Fitting an antibody to a basic surface of the ribosomal processing cysteine protease Prp

A protein surface crowded with lysine and arginine poses an awkward problem. Its charges sit at the ends of long, flexible side chains that are comfortable in water, so a partner must replace the hydration it strips away. The ribosomal processing cysteine protease Prp presented such a surface, with aromatic and acidic residues along one side, to an antibody Fv. All structures and outcomes here came from computational prediction, and none was confirmed by experiment.

Target sequence: MIKIKYHYTDDFRRKGFTIKGHADFAPIGQDIVCSAVTSNAIGVINSLDRLAKVKFDSVIGQEGFIECLVHEESLNEKTDLLLEHFELTMKSIQKDYRNNIKILKK

Starting Fv: VH: EVKLLESGGGLVQPGGSLKLSCAASGFDFDLYPMNWVRQAPGKGLEWIGEIDNDGEEINYTPSLKDKFIISRDNAKNTLYLQMIKVRSEDTALYYCVRLDDIDNQFDSWGQGTLVTVSA VL: QAVVTQESALTTSPGETVTLTCRSSTGAIKRPQSVNWVQEKPDHLFTGLIGGTDIRIPGVPARFSGSLIGDKAALTITGAQTEDEAIYFCALGGRGTWVFGGGTKLTVL

Computed backbone of the complex, before any changes:
Amino acid sequence: MIKIKYHYTDDFRRKGFTIKGHADFAPIGQDIVCSAVTSNAIGVINSLDRLAKVKFDSVIGQEGFIECLVHEESLNEKTDLLLEHFELTMKSIQKDYRNNIKILKK
Amino acid sequence: EVKLLESGGGLVQPGGSLKLSCAASGFDFDLYPMNWVRQAPGKGLEWIGEIDNDGEEINYTPSLKDKFIISRDNAKNTLYLQMIKVRSEDTALYYCVRLDDIDNQFDSWGQGTLVTVSA
Amino acid sequence: QAVVTQESALTTSPGETVTLTCRSSTGAIKRPQSVNWVQEKPDHLFTGLIGGTDIRIPGVPARFSGSLIGDKAALTITGAQTEDEAIYFCALGGRGTWVFGGGTKLTVL
């Protein structure tokens, strides 16, 4: 199961996400759920870098680990849009693959 | 068809305890957070708490935290509410409620079980 | 620890549009906060209408819609029906905790 956590400021503005685990939908290299989540996460990271041009920290690690944290001083309407877009996309994938993705509440 | 059936209500004396059950069917119970909600006679709804799909996270209304214990048995498709040292204000209908946490929807409600606290 | 406030009662007529509101004591209701709307009919029959603030639960008639208006959440009934006479509760939360409002009694005459 892929576990996704969204990060917020104290006043509830979106600042990032953490992804860990495996979808367990298919073998590694054939897992369309893992591919969809990873592709969208990397797309958001690249868009933060190339389109929004904001300060952020990111890690692409082993075991399906991806983390992205926008620096709070860089948060703006572009980061709001990109991070909400990520959330809507993950929800859309989860509707079709409920057993494979969990959104953590904390 | 999603069904939620509460049971275990009845008459209890002040200071007593009672454990309510909710039998779930028609869906994959272990994929859904579950909630307890109560309604005292002539009153509105009060959220008691929510337990996550795997039972790892449980949250309560702060003023009720020491009065109730929520648990679930995913192998039996059953949600539980343990009531501790009940008082007369705990007289209410107790409802089992499913949350679809993808869209944050309280999409299925049980019929409720009545708890009456009387001396 | 928010207090969630709703109108105590509203009256409308069949075919009219009516809007019920839901206000938080902690400030404007905004994302990622989430709002549910629930209908109570006799005898203690609860039906979910809206969750995620504006997402209609499957099977709920299209005349029910949810939105944010100013600082409040709103339930709008477009073309009220006599069977819509009920008590309507909002719940504010969505991150593992919830608070219900006091409920609005809607009368349809």

Numbering runs sequentially along each chain. H: and L: mark the antibody's heavy and light chains, and unprefixed residues belong to Prp.

In the starting model, CDR-H2 set carboxylates against Lys102, Lys105 and Lys106, while CDR-H3 met the helical Lys91, Gln94 and Lys95 and the neighboring Arg98. The light chain reached Tyr8, Phe12 and Glu84. Each variant was made from the best design so far, the incumbent, and compared with it.

The mutation H:p.Asp54Asn neutralized a CDR-H2 residue that formed a salt bridge with Lys102. Predicted affinity was far lower, and the complex could not be modelled with confidence. Asparagine nearly matches aspartate in shape, so the missing charge was a plausible cause.

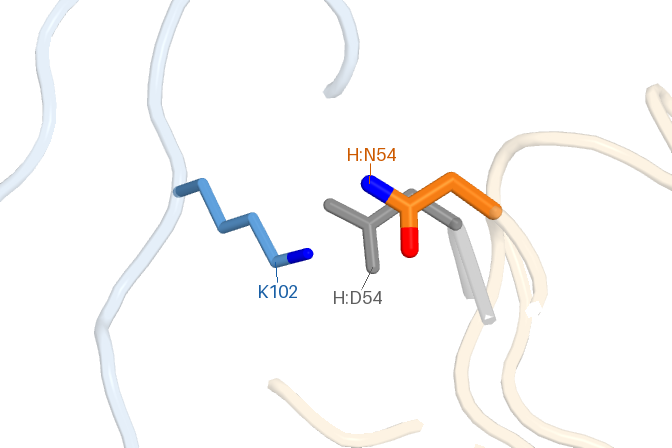
H:p.Asp54Asn beside Lys102, with the old side chain in gray, the new one in orange and the target in blue. Throughout, dashed lines are the polar contacts of just the one model drawn; the text follows the consensus of the predictions, so the two can differ.

H:p.Leu31Ile and H:p.Asp54Glu came together. The CDR-H1 leucine had rested against Arg98 and Asn99, its backbone hydrogen-bonded to Arg98, and the aspartate had paired with Lys102. The variant was predicted to bind much worse, with no reliable placement. Keeping the charge was not enough, although either the longer acid or the β-branched isoleucine could have been responsible.

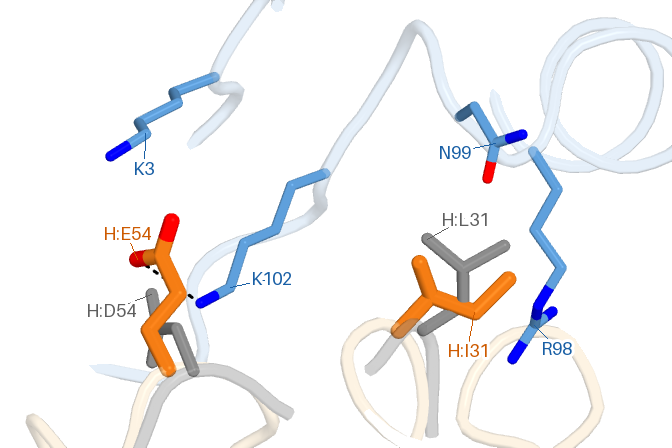
H:p.Leu31Ile and H:p.Asp54Glu with Lys3, Arg98, Asn99 and Lys102.

H:p.Asp52Leu replaced another partner of Lys102, while H:p.Asp103Glu lengthened the CDR-H3 acid bridging Lys91 and Lys95. The modelled interaction got weaker. H:Glu103 kept its bridges, whereas H:Leu52 merely lay against Lys102, Leu104 and Lys105. Putting hydrocarbon in place of a counterion seemed the likelier fault.

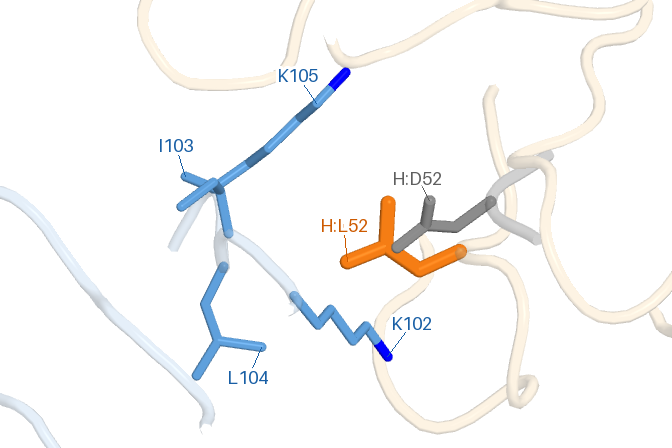
H:p.Asp52Leu facing Lys102, Ile103, Leu104 and Lys105.

H:p.Asn53Tyr altered a hydrogen-bonding partner of Lys102, and L:p.Pro32Leu altered a CDR-L1 residue nestled against Tyr8 and Phe12. Predicted affinity was essentially unchanged. The tyrosine leaned on Lys102, and the leucine added contact with Arg14. Lys102 also traded H:Asp54 for H:Asp101, suggesting that its acidic partners could sometimes substitute for one another.

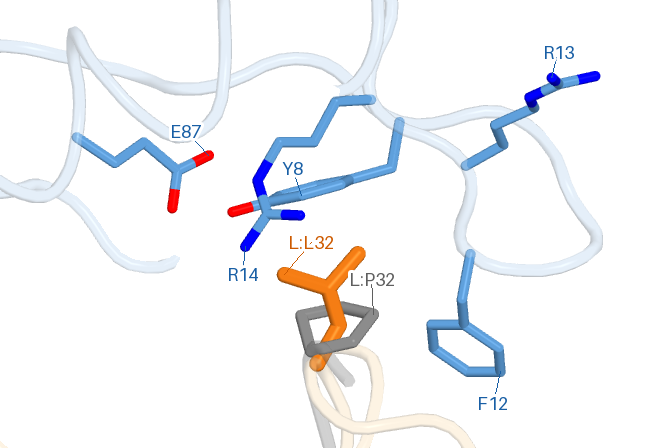
L:p.Pro32Leu among Tyr8, Phe12, Arg13, Arg14 and Glu87.

H:p.Leu31Gln made the side chain touching Arg98 and Asn99 polar. By the score, the variant was level with the incumbent. The packing disappeared but the backbone hydrogen bond to Arg98 survived, so the leucine's nonpolar contact appeared dispensable.

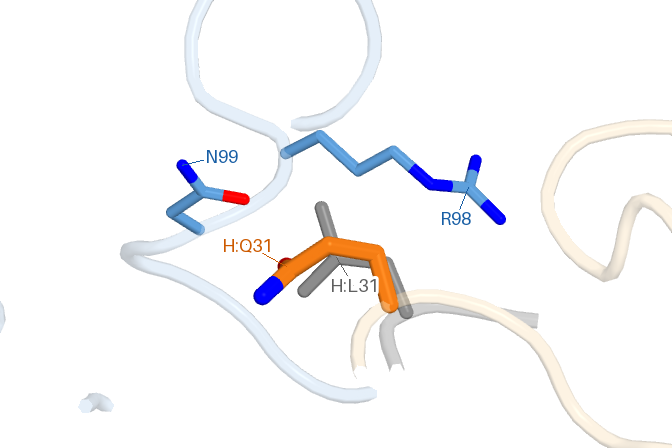
H:p.Leu31Gln next to Arg98 and Asn99.

L:p.Arg31Tyr, at a residue paired with Glu84, was combined with L:p.Pro32Leu, at the contact with Tyr8 and Phe12. The modelled interaction stayed about as strong. The tyrosine found no lasting partner, while the leucine again reached Arg14 and L:Arg95 paired with Asp10. The Glu84 bridge either mattered little or was compensated.

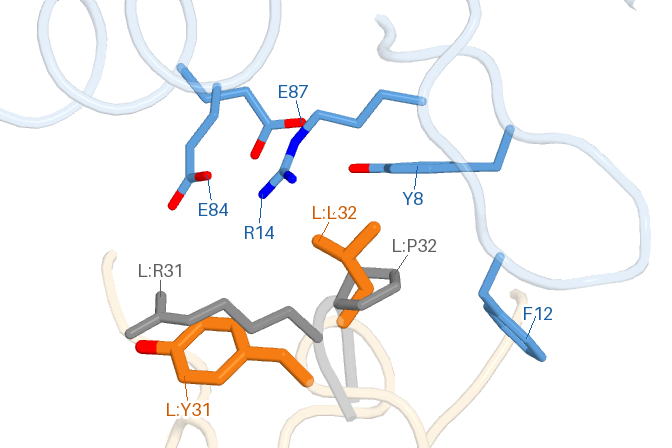
L:p.Arg31Tyr and L:p.Pro32Leu with Tyr8, Phe12, Arg14, Glu84 and Glu87.

L:p.Pro32Ala reduced the ring lying on Tyr8 and Phe12 to a methyl group. Predicted affinity was much higher, and this variant became the incumbent. The alanine touched Tyr8 and Arg14, L:Lys30 settled onto Phe12, and H:Glu57 gained a hydrogen bond to the Lys106 backbone. The leucine variants had made similar light-chain contacts without benefit, so small size, perhaps allowing closer seating, offered a better explanation than the removal of proline alone.

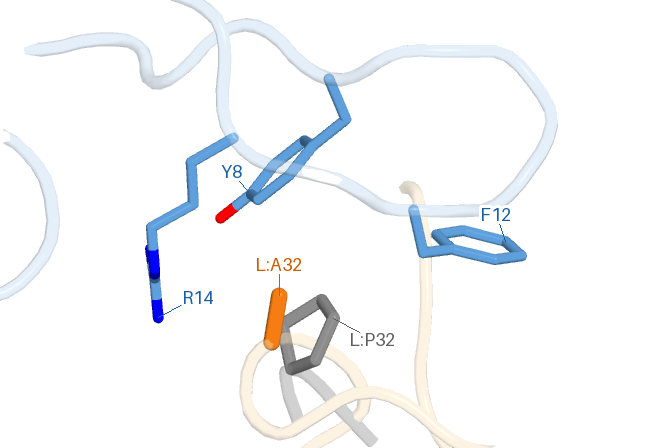
L:p.Pro32Ala against Tyr8, Phe12 and Arg14.

L:p.Ala32Tyr put an aromatic ring where the methyl met Tyr8 and Arg14. This was predicted to weaken binding severely, and no trustworthy arrangement emerged. The ring probably needed more room than this corner offered.

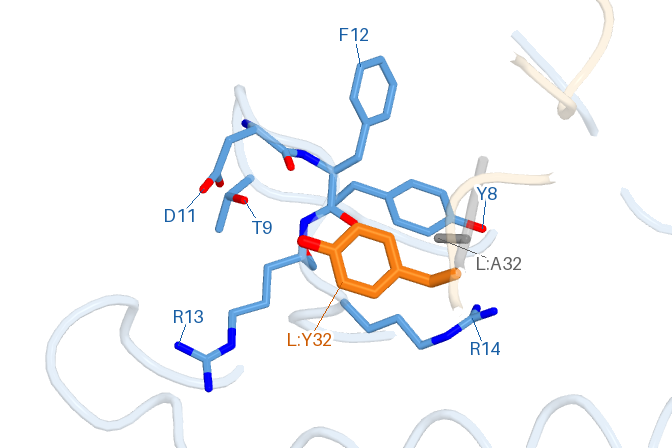
L:p.Ala32Tyr, laid onto the earlier design's pose, with Tyr8, Thr9, Asp11, Phe12, Arg13 and Arg14.

H:p.Pro33Arg and H:p.Leu99Tyr enlarged residues that only grazed Lys105. The variant was predicted to bind about equally well. The tyrosine remained marginal, and the arginine brought its positive charge close to Lys105, which switched from H:Glu50 to H:Asp101. The surrounding acids may have cushioned the repulsion.

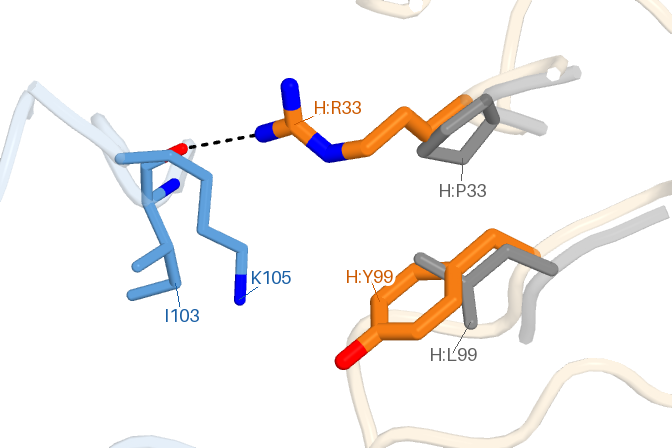
H:p.Pro33Arg and H:p.Leu99Tyr near Ile103 and Lys105.

H:p.Asn53Glu placed an acid at the position hydrogen-bonded to Lys102. Predicted affinity hardly moved. The glutamate paired with Arg98, and H:Glu56 engaged Lys102. Both bases already had acidic partners, which may explain why more bridges added nothing.

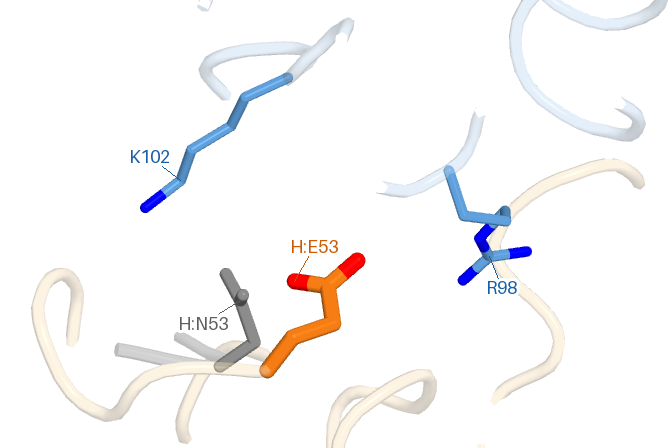
H:p.Asn53Glu with Arg98 and Lys102.

L:p.Lys30Ile and L:p.Arg95Tyr replaced basic residues that flanked Phe12. The lysine had bound both the carboxylate and the backbone of Asp11, and the arginine, in CDR-L3, had hydrogen-bonded to the backbone of Tyr8 and Thr9. The variant was far inferior by the score. The isoleucine lost steady contact, the tyrosine retained only Phe12, and the Glu84 bridge lapsed. This stretch of Prp apparently needed long hydrogen-bond donors, though the two losses could not be separated.

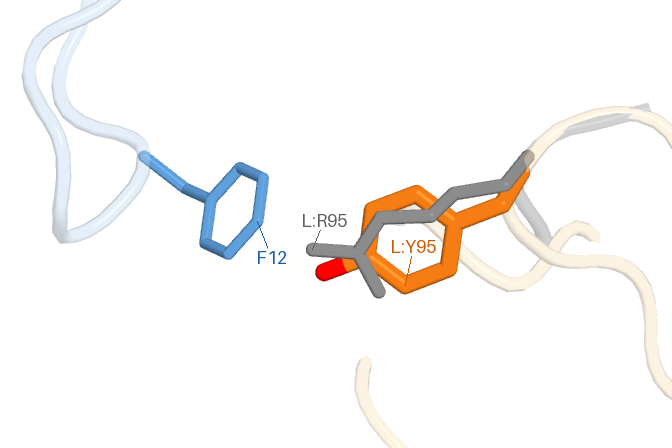
L:p.Arg95Tyr at Phe12, with the old binder laid onto the new pose.

H:p.Glu56Asp shortened a CDR-H2 acid that could bridge to Lys3. Predicted binding was much as before. The aspartate left Lys3 and only brushed Lys102, suggesting that the bridge had been peripheral.

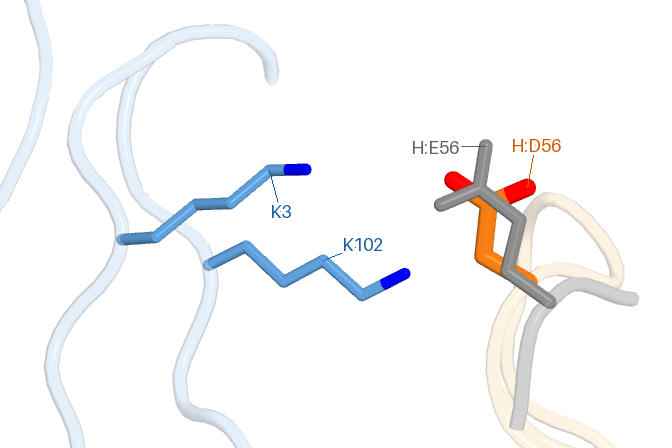
H:p.Glu56Asp with Lys3 and Lys102.

H:p.Asp52Glu extended an acid paired with Lys102. The modelled interaction neither strengthened nor weakened appreciably. The glutamate reached both Lys102 and Lys105, but H:Asp54 lost its bridge. Taken with the leucine variant, this suggested that charge mattered more than length at H:52.

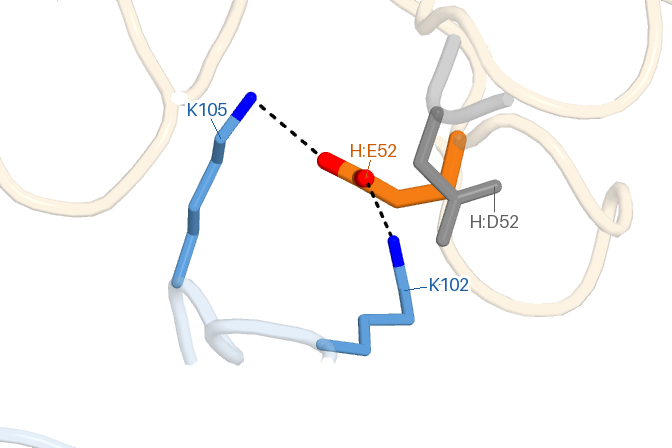
H:p.Asp52Glu alongside Lys102 and Lys105.

L:p.Lys30Arg changed the base holding Asp11 and Phe12, and L:p.Gly93Glu added a side chain at a CDR-L3 position without regular contact. The pair was predicted to strengthen binding and was carried forward in the new incumbent. The arginine preserved the lysine's interactions, the glutamate formed a salt bridge with Lys106, and the L:Ala32 backbone hydrogen-bonded to that same residue. Engaging Lys106 from the light chain plausibly helped, but neither mutation was tested alone.

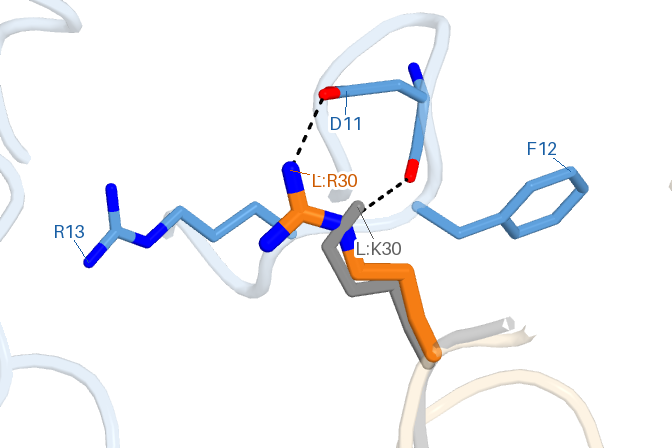
L:p.Lys30Arg with Asp11, Phe12 and Arg13.

H:p.Asp54Ser and L:p.Arg30Tyr removed the charges that met Lys102 and Asp11, respectively. Predicted affinity was lower. The serine scarcely reached Lys102, and the tyrosine lay against Asp11 with neither a salt bridge nor a backbone hydrogen bond. Either loss could have contributed, since earlier variants neutralizing these positions had also suffered.

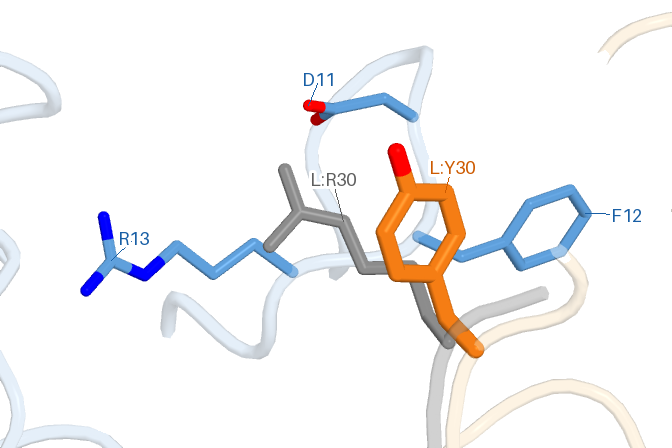
L:p.Arg30Tyr with Asp11, Phe12 and Arg13.

H:p.Asp101Glu lengthened a CDR-H3 partner of Arg98. The score did not distinguish the variant from the incumbent. The glutamate turned to Lys105, while H:Tyr32 and H:Ile102 gave up some packing, so the new bridge appeared to be an exchange rather than an addition.

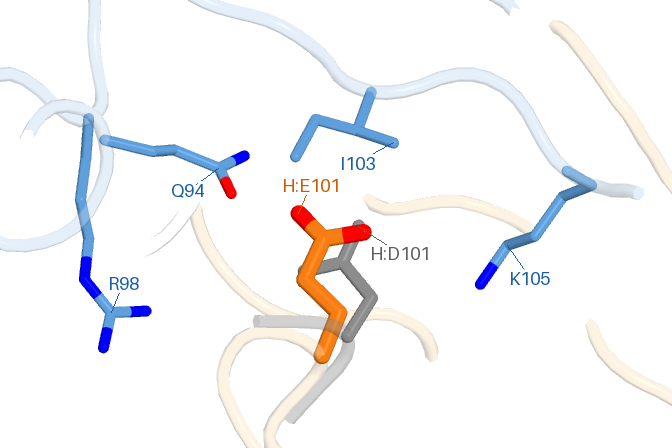
H:p.Asp101Glu among Gln94, Arg98, Ile103 and Lys105.

H:p.Asn53Gln extended the amide bonded to Lys102, and H:p.Ile102Val trimmed the CDR-H3 side chain lying across Lys91, Gln94, Lys95 and Arg98. This variant was predicted to bind better and became the incumbent. The glutamine rested on Lys102, the valine kept the helix contacts but released Arg98, and H:Glu56 bridged Lys3 and Lys102. H:Asp103 lost its bridge to Lys95. These mixed changes did not clearly explain the gain or assign it to either mutation.

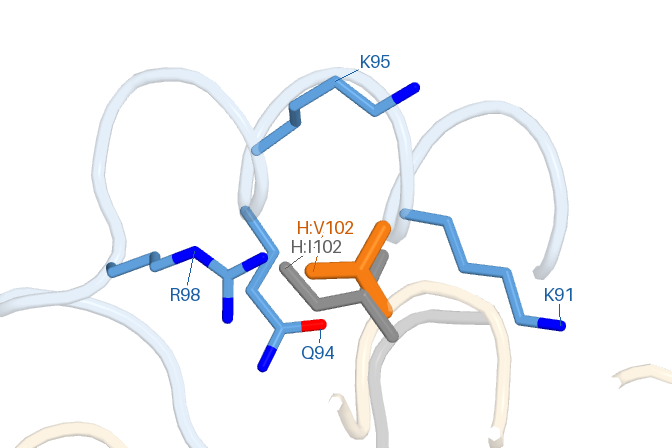
H:p.Ile102Val against Lys91, Gln94, Lys95 and Arg98.

H:p.Tyr32Leu replaced a CDR-H1 ring packed against Arg98, and H:p.Ile58Leu changed a CDR-H2 residue whose backbone bonded to Lys106. The variant was inferior by the score. That backbone bond persisted, but H:Leu32 made only glancing contact with Arg98. A flat aromatic ring complements a guanidinium group well, making its loss the more likely cause.

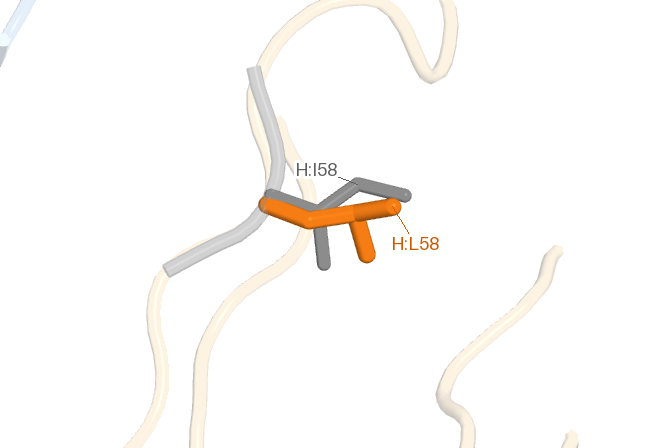
H:p.Ile58Leu, with no target residue close enough to be drawn.

The best design overall therefore carried H:p.Asn53Gln, H:p.Ile102Val, L:p.Lys30Arg, L:p.Pro32Ala and L:p.Gly93Glu. It was predicted to bind far better than the starting Fv, with a confidently modelled interface in which L:Glu93 now paired with Lys105.

Final Fv: VH: EVKLLESGGGLVQPGGSLKLSCAASGFDFDLYPMNWVRQAPGKGLEWIGEIDQDGEEINYTPSLKDKFIISRDNAKNTLYLQMIKVRSEDTALYYCVRLDDVDNQFDSWGQGTLVTVSA VL: QAVVTQESALTTSPGETVTLTCRSSTGAIRRAQSVNWVQEKPDHLFTGLIGGTDIRIPGVPARFSGSLIGDKAALTITGAQTEDEAIYFCALEGRGTWVFGGGTKLTVL

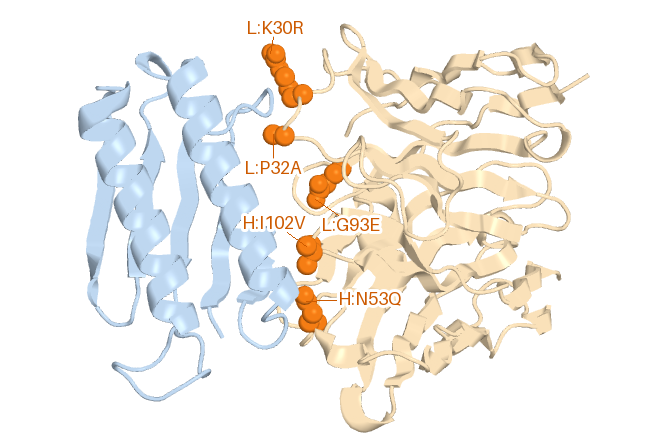
The final complex, with Prp in pale blue, the Fv in pale orange and the side chains that differ from the start as orange spheres.

The predictions favored a binder with two chemical faces. Toward Lys102, Lys105 and Lys106 they favored acids, especially aspartate at H:54 and either acid at H:52, with glutamate at L:93 as part of a successful pair. Arg98 was served by CDR-H3 acids and the ring of H:Tyr32, and the adjoining helix by a compact hydrophobic residue at H:102. Toward Tyr8 through Phe12 they favored long basic side chains at L:30 and L:95, able to bond to the backbone while covering Phe12. The clearest single preference was for a small residue at L:32, beside Tyr8 and Arg14.

They disfavored an aromatic ring at L:32, neutral replacements for the acids at H:52 and H:54, and variants that stripped the light chain of its donors at L:30 and L:95. Extra salt bridges to bases that already had partners generally brought no predicted gain.